# Fitting a nanobody to a P-II nitrogen regulator

A protein surface that mixes nonpolar side chains, charges and exposed backbone poses a chemical problem: a binder must cover the greasy parts while replacing the hydrogen bonds that polar groups make with water. Here the surface belongs to a bacterial P-II family nitrogen regulator, and the binder is a nanobody. All structures, and every gain or loss in binding, are computed predictions that no measurement has confirmed.

Target sequence: MPLTQRKLVTIIAESALESLLVRDLKRLGVSGYTVADVRGEGARGKRKGDWDQNRTICLTSICQSPLAHAILDHLAATYFEDYAIVAYLSDVDVHRANKF

Starting nanobody: QVQLVESGGGLVQPGRSLRLSCAASGYNIDGILLAWYRQAPGKQRELVASIATPSNIRYADSVKGRFTISRDNGKNTVYLQMNSLKPEDTAVYYCNVGDSDYWGQGTQVTVSS

Computed backbone of the complex, before any changes:
């Protein structure tokens, strides 16, 4: 099977945002997404689930470039000023492009 | 079941205008990213314009200022207004919704003297 290039959208945010982010991605038209619990430290401060319920998630979706850019634009307009959130794009080669 | 029907293509002289339509059925386009692509002979399909919200619109550099994408959610239709057409705009134009596998059949636009 030939590989097809797509964008991987990666969003790192506090777990409290999960339901809002999933709703937004579904509304924009992603075909799928994955959520993982993660730990890390970044330039904007530390992100860990160290006390009670302060956990960080990594939300990912593989999609075509126009949708990937629309997601980042939406996140910037909606969340970046009020929440600690990081989002970026990567180029990926995938086997099942019609599934993403 | 999603169906996309593009229309509005044709043969026109440089400098003229065309309006492409893409009617969707079996799918509600409200809130979904909509896009127009084009493919010229011997070239890869390229993004022309996309619209997610009224404030989230993107254009290819080659068409900025000449083309306008819009949507009519009441008619479940996306449009591409193409002004000041150039021979380089000659291609088959396709619409697409979201990140789906559903593509329209395309409509031919030919810009020639």
């Amino acid at each position: 099977m030939p590989l097809t290039q797509r964008k991987l959208v990666t969003i790192i945010a506090e777990s409290a945002l999960e339901s809002l982010l999933v709703r937004d991605l579904k509304r924009l038209g992603v075909s799928g997404y994955t959520v993982a619990d993660v730990r890390g430290e970044g330039a904007r401060g530390k992100r860990k689930g160290d006390w009670d319920q302060n956990r960080t998630i990594c939300l990912t979706s593989i999609c075509q470039s126009p949708l990937a850019h629309a997601i980042l634009d939406h996140l910037a307009a909606t969340y970046f000023e009020d929440y600690a959130i990081v989002a970026y794009l990567s180029d990926v080669d995938v086997h099942r492009a019609n599934k993403f | 079941q999603v169906q996309l029907v593009e229309s509005g293509g044709g043969l026109v002289q440089p400098g003229r205008s065309l309006r492409l339509s893409c009617a969707a059925s079996g799918y509600n386009i409200d809130g979904i990213l909509l896009a127009w692509y084009r493919q010229a002979p011997g070239k890869q399909r390229e993004l022309v314009a996309s619209i997610a919200t009224p404030s989230n619109i993107r254009y290819a550099d080659s068409v900025k200022g000449r083309f306008t994408i819009s949507r009519d959610n009441g008619k479940n239709t996306v449009y591409l207004q193409m002004n000041s057409l150039k021979p380089e705009d000659t291609a088959v134009y396709y619409c697409n919704v979201g990140d789906s596998d559903y593509w329209g059949q395309g409509t031919q636009v030919t810009v020639s003297s």

Residues are numbered sequentially along each chain, without an antibody numbering scheme. Each candidate carries mutations in the binder and is compared with the parent sequence, the best design so far. Its mutations are carried forward only if it improves on that parent.

## The binder's CDR loops

The starting nanobody has no reliable placement on the target, so its residues have no assignable contacts. Candidate 1 makes I32→E in CDR1 and N56→F in CDR2. By the model, it is less likely to bind. Adding a charge and an aromatic ring leaves the placement unresolved, and there are no contacts to explain the decline.

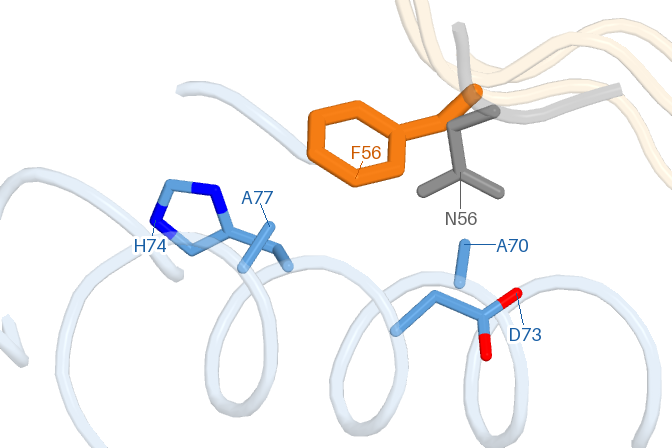
N56→F near target A70, D73 and H74, with the old side chain gray, the new one orange and target residues blue. Throughout, dashed lines are the polar contacts of just the one model drawn; the text goes by what most predictions agree on, which may be fewer bonds.

Candidate 2 pairs N56→A with D99→L in CDR3, exchanging polar groups for nonpolar ones. It is inferior by the score and still has no dependable pose. Extra hydrophobicity at these positions does not appear to be enough.

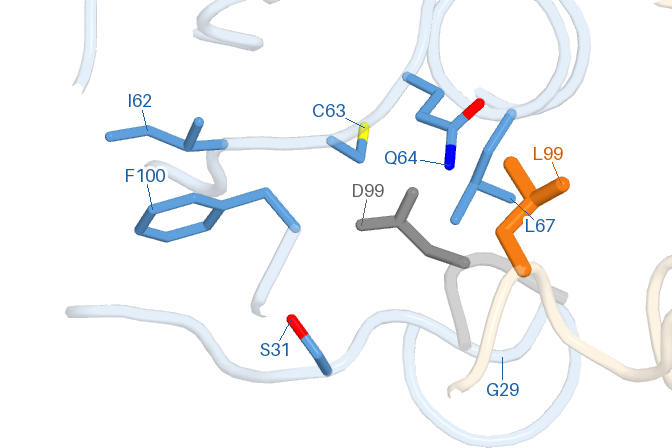
D99→L near target G29, S31, C63 and Q64.

Candidate 3 combines L33→I in CDR1 with R58→H in CDR2. The model rates it less likely to bind. One mutation moves a branch toward the backbone and the other shortens a basic side chain, but with no settled pose neither can be blamed.

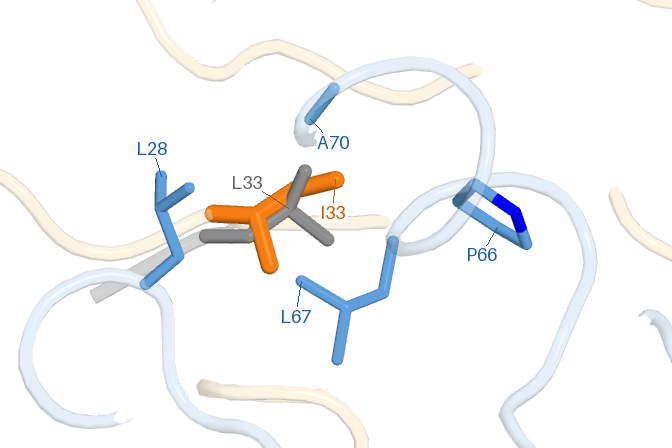
L33→I near target L28, P66, L67 and A70.

Candidate 4 puts long side chains into CDR1 through G31→M and L33→R. The score marks it inferior. Its position on the target remains uncertain, as does the cause.

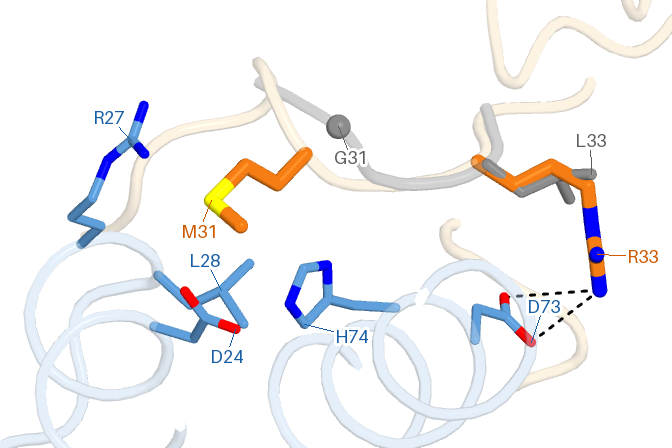
L33→R and G31→M, with the old binder laid onto the new pose, near target D24, R27, L28, D73 and H74.

Candidate 5 removes a carbon from each of two side chains, with I32→V in CDR1 and T53→S in CDR2. It is far more likely to bind, by the model, and becomes the parent sequence. A pose now emerges in which V32 grazes target R27, L28 and G29, while S53 makes no lasting contact. Such light touches hardly explain the gain. The trimming may let the loops settle, but neither mutation is tested alone.

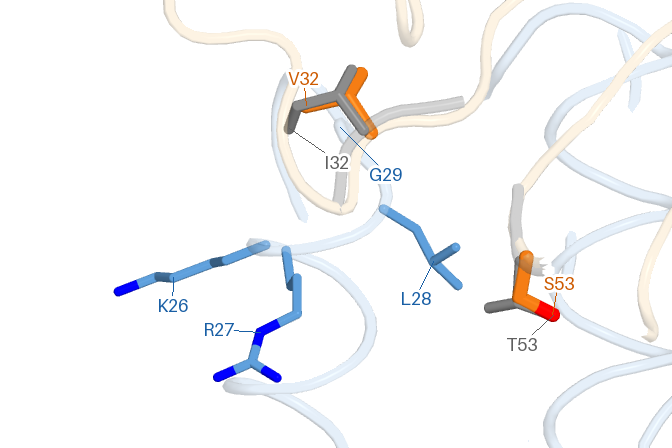
I32→V and T53→S, with target K26, R27, L28 and G29.

## CDR1, CDR2 and the target's helices

Candidate 6 makes L33→F and S55→T. In the parent, L33 lies against P66, L67 and A70 of a target helix, and its backbone hydrogen-bonds to the backbone of target L28. S55, in CDR2, has no steady partner.

The candidate is superior by the score, and both mutations are kept. F33 preserves the leucine's contacts and also packs against target L28, while T55 stays out of steady contact. The larger ring plausibly covers this nonpolar patch better, although an indirect effect of T55 is possible.

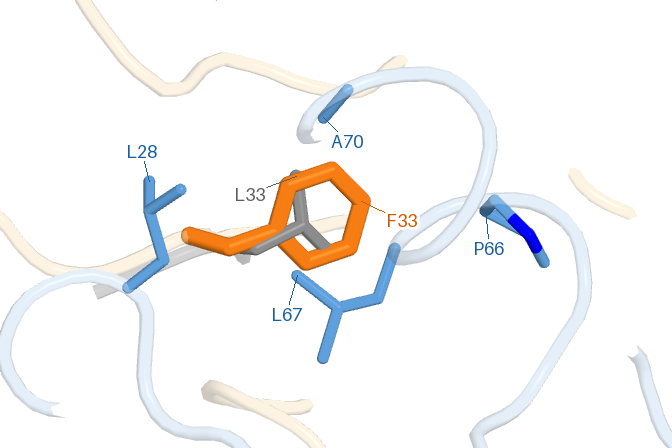
L33→F with target L28, P66, L67 and A70.

Candidate 7 carries Y27→K in CDR1 and R58→N. Y27 has no regular contact, whereas R58 rests on target H69 and forms a salt bridge with target D73.

The score is essentially unchanged, so the parent stays. K27 finds no partner either, and N58 only brushes D73. The salt bridge may be worth little, as exposed ion pairs often are, or K27 may offset its loss.

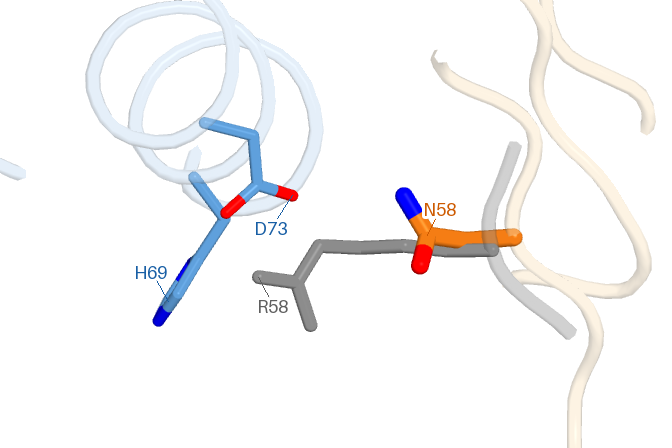
R58→N with target H69 and D73.

Candidate 8 makes Y27→D and F33→M, replacing the noncontacting tyrosine and the ring that covers target L28, P66, L67 and A70.

By the model, binding becomes less likely. M33 retains the backbone hydrogen bond and most of the packing, but no longer packs against L28. A flexible chain may fill the patch less well than a ring. D27 has no steady contact, though its charge could also matter.

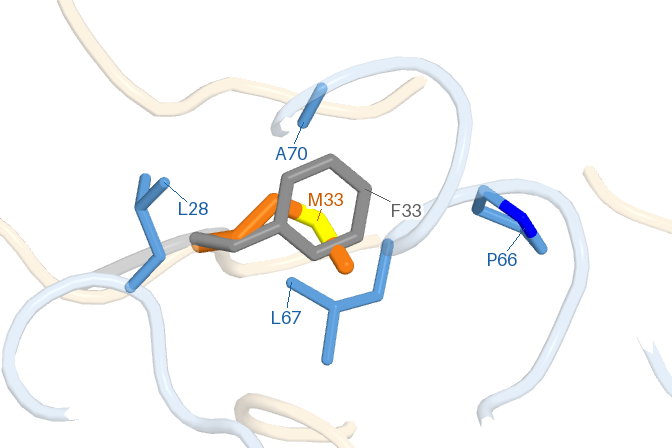
F33→M with target L28, P66, L67 and A70.

Candidate 9 joins G31→P to R58→N. G31 lightly touches target R27 and L28, and R58 engages target H69 and D73.

This pair is inferior by the score. P31 grazes only R27, N58 barely reaches D73, and binder N56 loses its packing on target A70. Since N58 also appears in the neutral candidate 7, suspicion falls on proline, which may restrict a backbone shape that glycine allows.

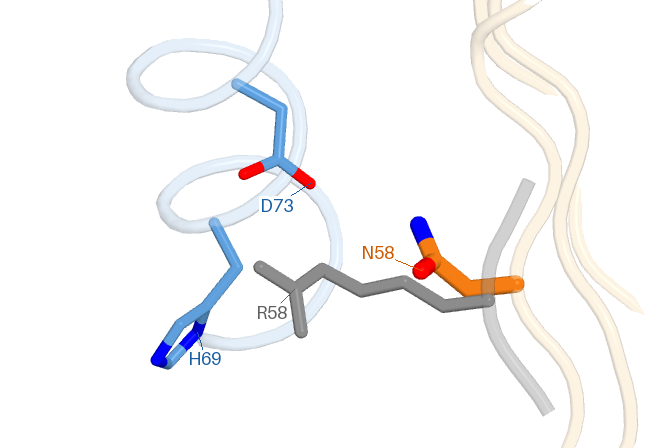
R58→N with target H69 and D73.

Candidate 10 combines G31→P with F33→Y, altering the glycine beside target R27 and L28 and the ring on the nonpolar patch.

The model finds it far less likely to bind, and it has no trustworthy pose. Tyrosine's hydroxyl may be costly to bury among nonpolar groups, adding to any strain from proline.

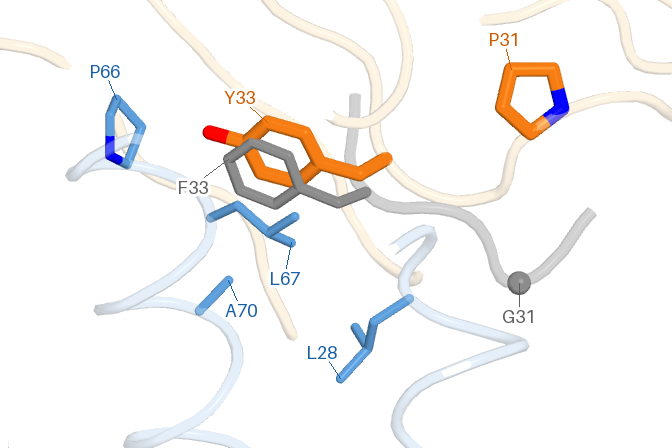
F33→Y and G31→P, with target L28, P66, L67 and A70.

Candidate 11 makes F33→L on that same patch and R58→K at the salt bridge to target D73.

It is far inferior by the score, with no reliable placement left. This is hard to explain, since leucine supports a pose in candidate 5 and lysine keeps the positive charge. Weakening both contact points together may be more than the interface tolerates.

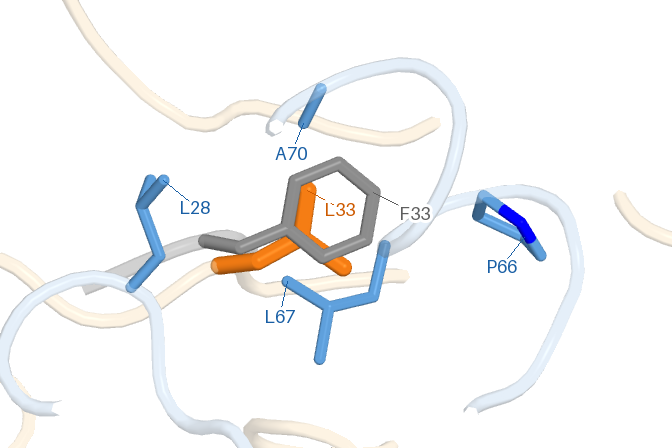
F33→L with target L28, P66, L67 and A70.

Candidate 12 introduces V32→W and R58→Y. V32 skims target R27 and L28, while R58 reaches target H69 and D73.

Binding is far less likely, by the model, and the pose becomes indeterminate. Tryptophan may be too bulky for position 32, and tyrosine cannot form the salt bridge, but their effects cannot be separated.

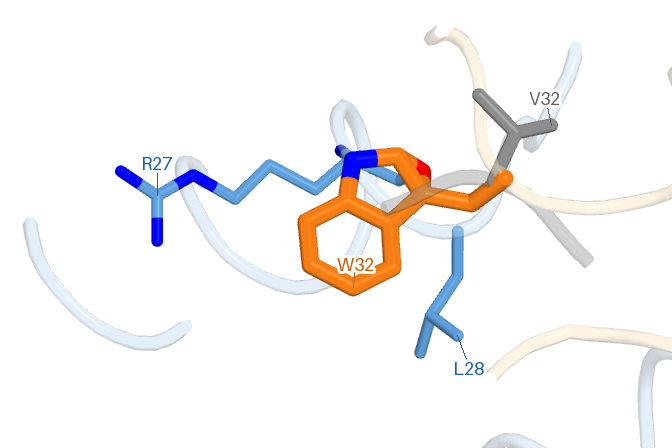
V32→W with target R27 and L28.

## CDR3 and the neighboring loop contacts

Candidate 13 makes N56→Y and, in CDR3, D101→E. N56 packs on target A70 and hydrogen-bonds to its backbone. D101 rests against target N98.

The score rates it far inferior. Y56 lies against target D73 instead of A70, E101 shifts to target A97, and binder R58 loses its packing on target H69. A large ring probably cannot reproduce asparagine's close polar fit to the helix, though the longer acid may share the blame.

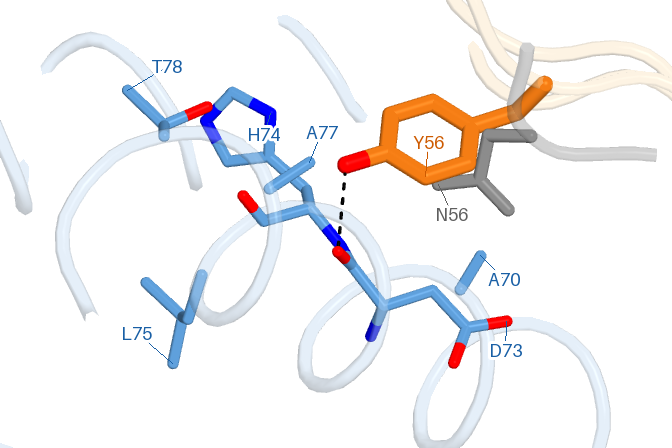
N56→Y with target A70, D73, H74 and A77.

Candidate 14 carries V32→I and L34→V, both in CDR1. V32 only skims target R27 and L28, and L34 has no steady target contact.

It is more likely to bind, by the model, and becomes the parent sequence. I32 packs against target G29, whose lack of a side chain permits a close approach. V34 has no steady contact but might adjust the loop from within. Isoleucine is the starting residue at 32, so valine is evidently not required for a pose, and T53→S may matter more than its lack of contacts suggests.

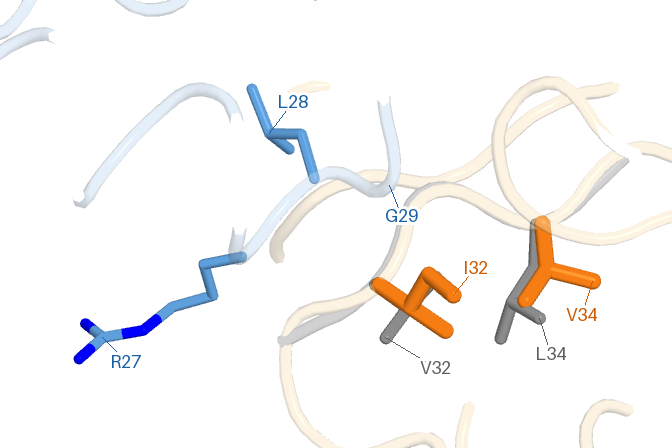
V32→I and L34→V, with target R27, L28 and G29.

Candidate 15 alters CDR3 with G98→R and S100→G. G98 lightly touches target L28, G29 and L67, and the backbone of S100 hydrogen-bonds to target Q64.

By the score it is far inferior. R98 merely grazes G29, and G100 barely meets Q64. Binder D99 gains packing and a backbone hydrogen bond with Q64 but loses its backbone bond to G29. Binder I32 moves from G29 to target R27, and framework Y37 loses target P66. These widespread shifts suggest that arginine crowds the interface, that the new glycine loosens the loop, or both.

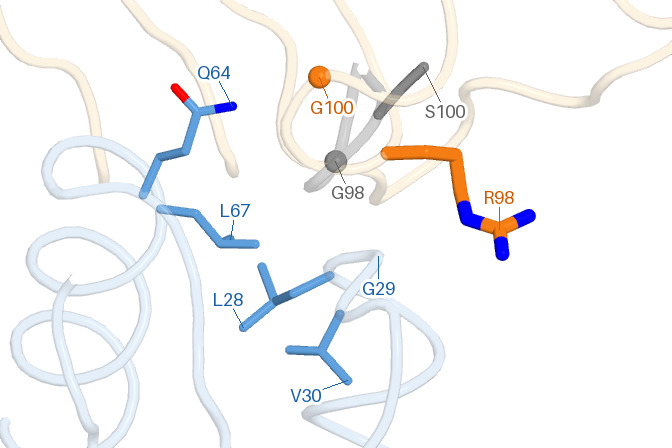
G98→R and S100→G, with target L28, G29, V30, Q64 and L67.

Candidate 16 makes I32→W and D99→K. I32 packs on target G29. D99 pairs its backbone with that of G29, packs on target V30 and C63, and hydrogen-bonds to target S31 and the backbone of target Q64.

The model makes it far less likely to bind. W32 just brushes target R27, while K99 grazes G29 and V30 with the hydrogen bonds gone. A long, positive lysine cannot accept hydrogen bonds as a short carboxylate does, and tryptophan may again be too large.

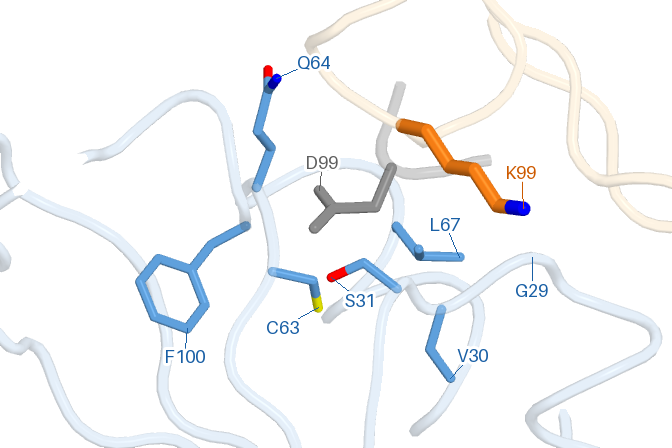
D99→K with target G29, V30, S31, C63 and Q64.

Candidate 17 combines F33→Y and G98→F. In this parent, F33 packs on target P66, L67 and A70 and keeps its backbone bond to target L28, while G98 lightly touches target L28, G29 and L67.

It proves far inferior by the score and lacks a dependable pose. A buried hydroxyl and a ring crowded into glycine's space are both plausible causes, and neither is isolated.

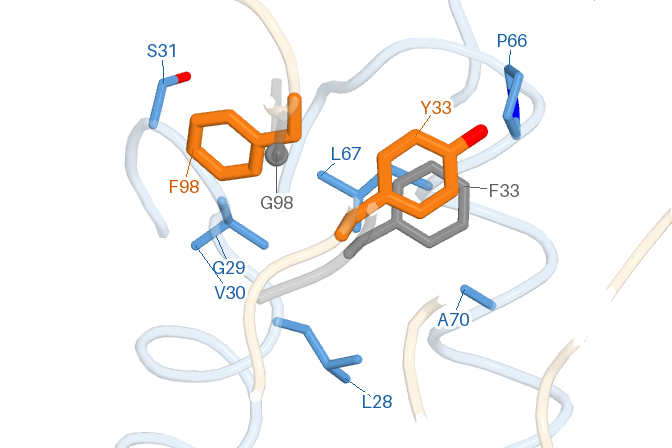
F33→Y and G98→F, with target L28, G29, P66, L67 and A70.

## The whole interface

The best design is candidate 14, which differs from the start by L33→F, L34→V, T53→S and S55→T. It is far more likely to bind than the start, by the model, and its predicted interface is moderately confident.

Final sequence: QVQLVESGGGLVQPGRSLRLSCAASGYNIDGIFVAWYRQAPGKQRELVASIASPTNIRYADSVKGRFTISRDNGKNTVYLQMNSLKPEDTAVYYCNVGDSDYWGQGTQVTVSS

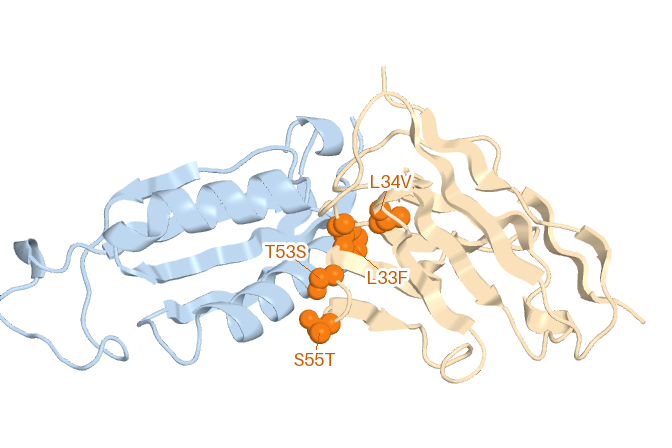
The final complex, with the target pale blue, the binder pale orange and side chains that differ from the start as orange spheres.

The predictions favor nonpolar cover for target P66, L67 and A70, supplied by binder F33, with framework Y37 and L47 also resting on P66. Beside it, they favor a medium-sized branched residue such as I32 against target G29.

Around this core, they favor short polar side chains. Binder N56 bonds to the backbone of target A70, and D99 engages the target's G29–S31 loop, C63 and Q64. Binder S100 adds a backbone bond to Q64, and D101 forms a salt bridge with target R6. Binder R58 complements target D73, though that pairing appears less essential.

Because mutations come in pairs, the cautions are inferences. The predictions favor keeping glycine at binder positions 31 and 98, and avoiding tryptophan at 32, tyrosine at 33, aromatic rings at 56 and a reversed charge at 99.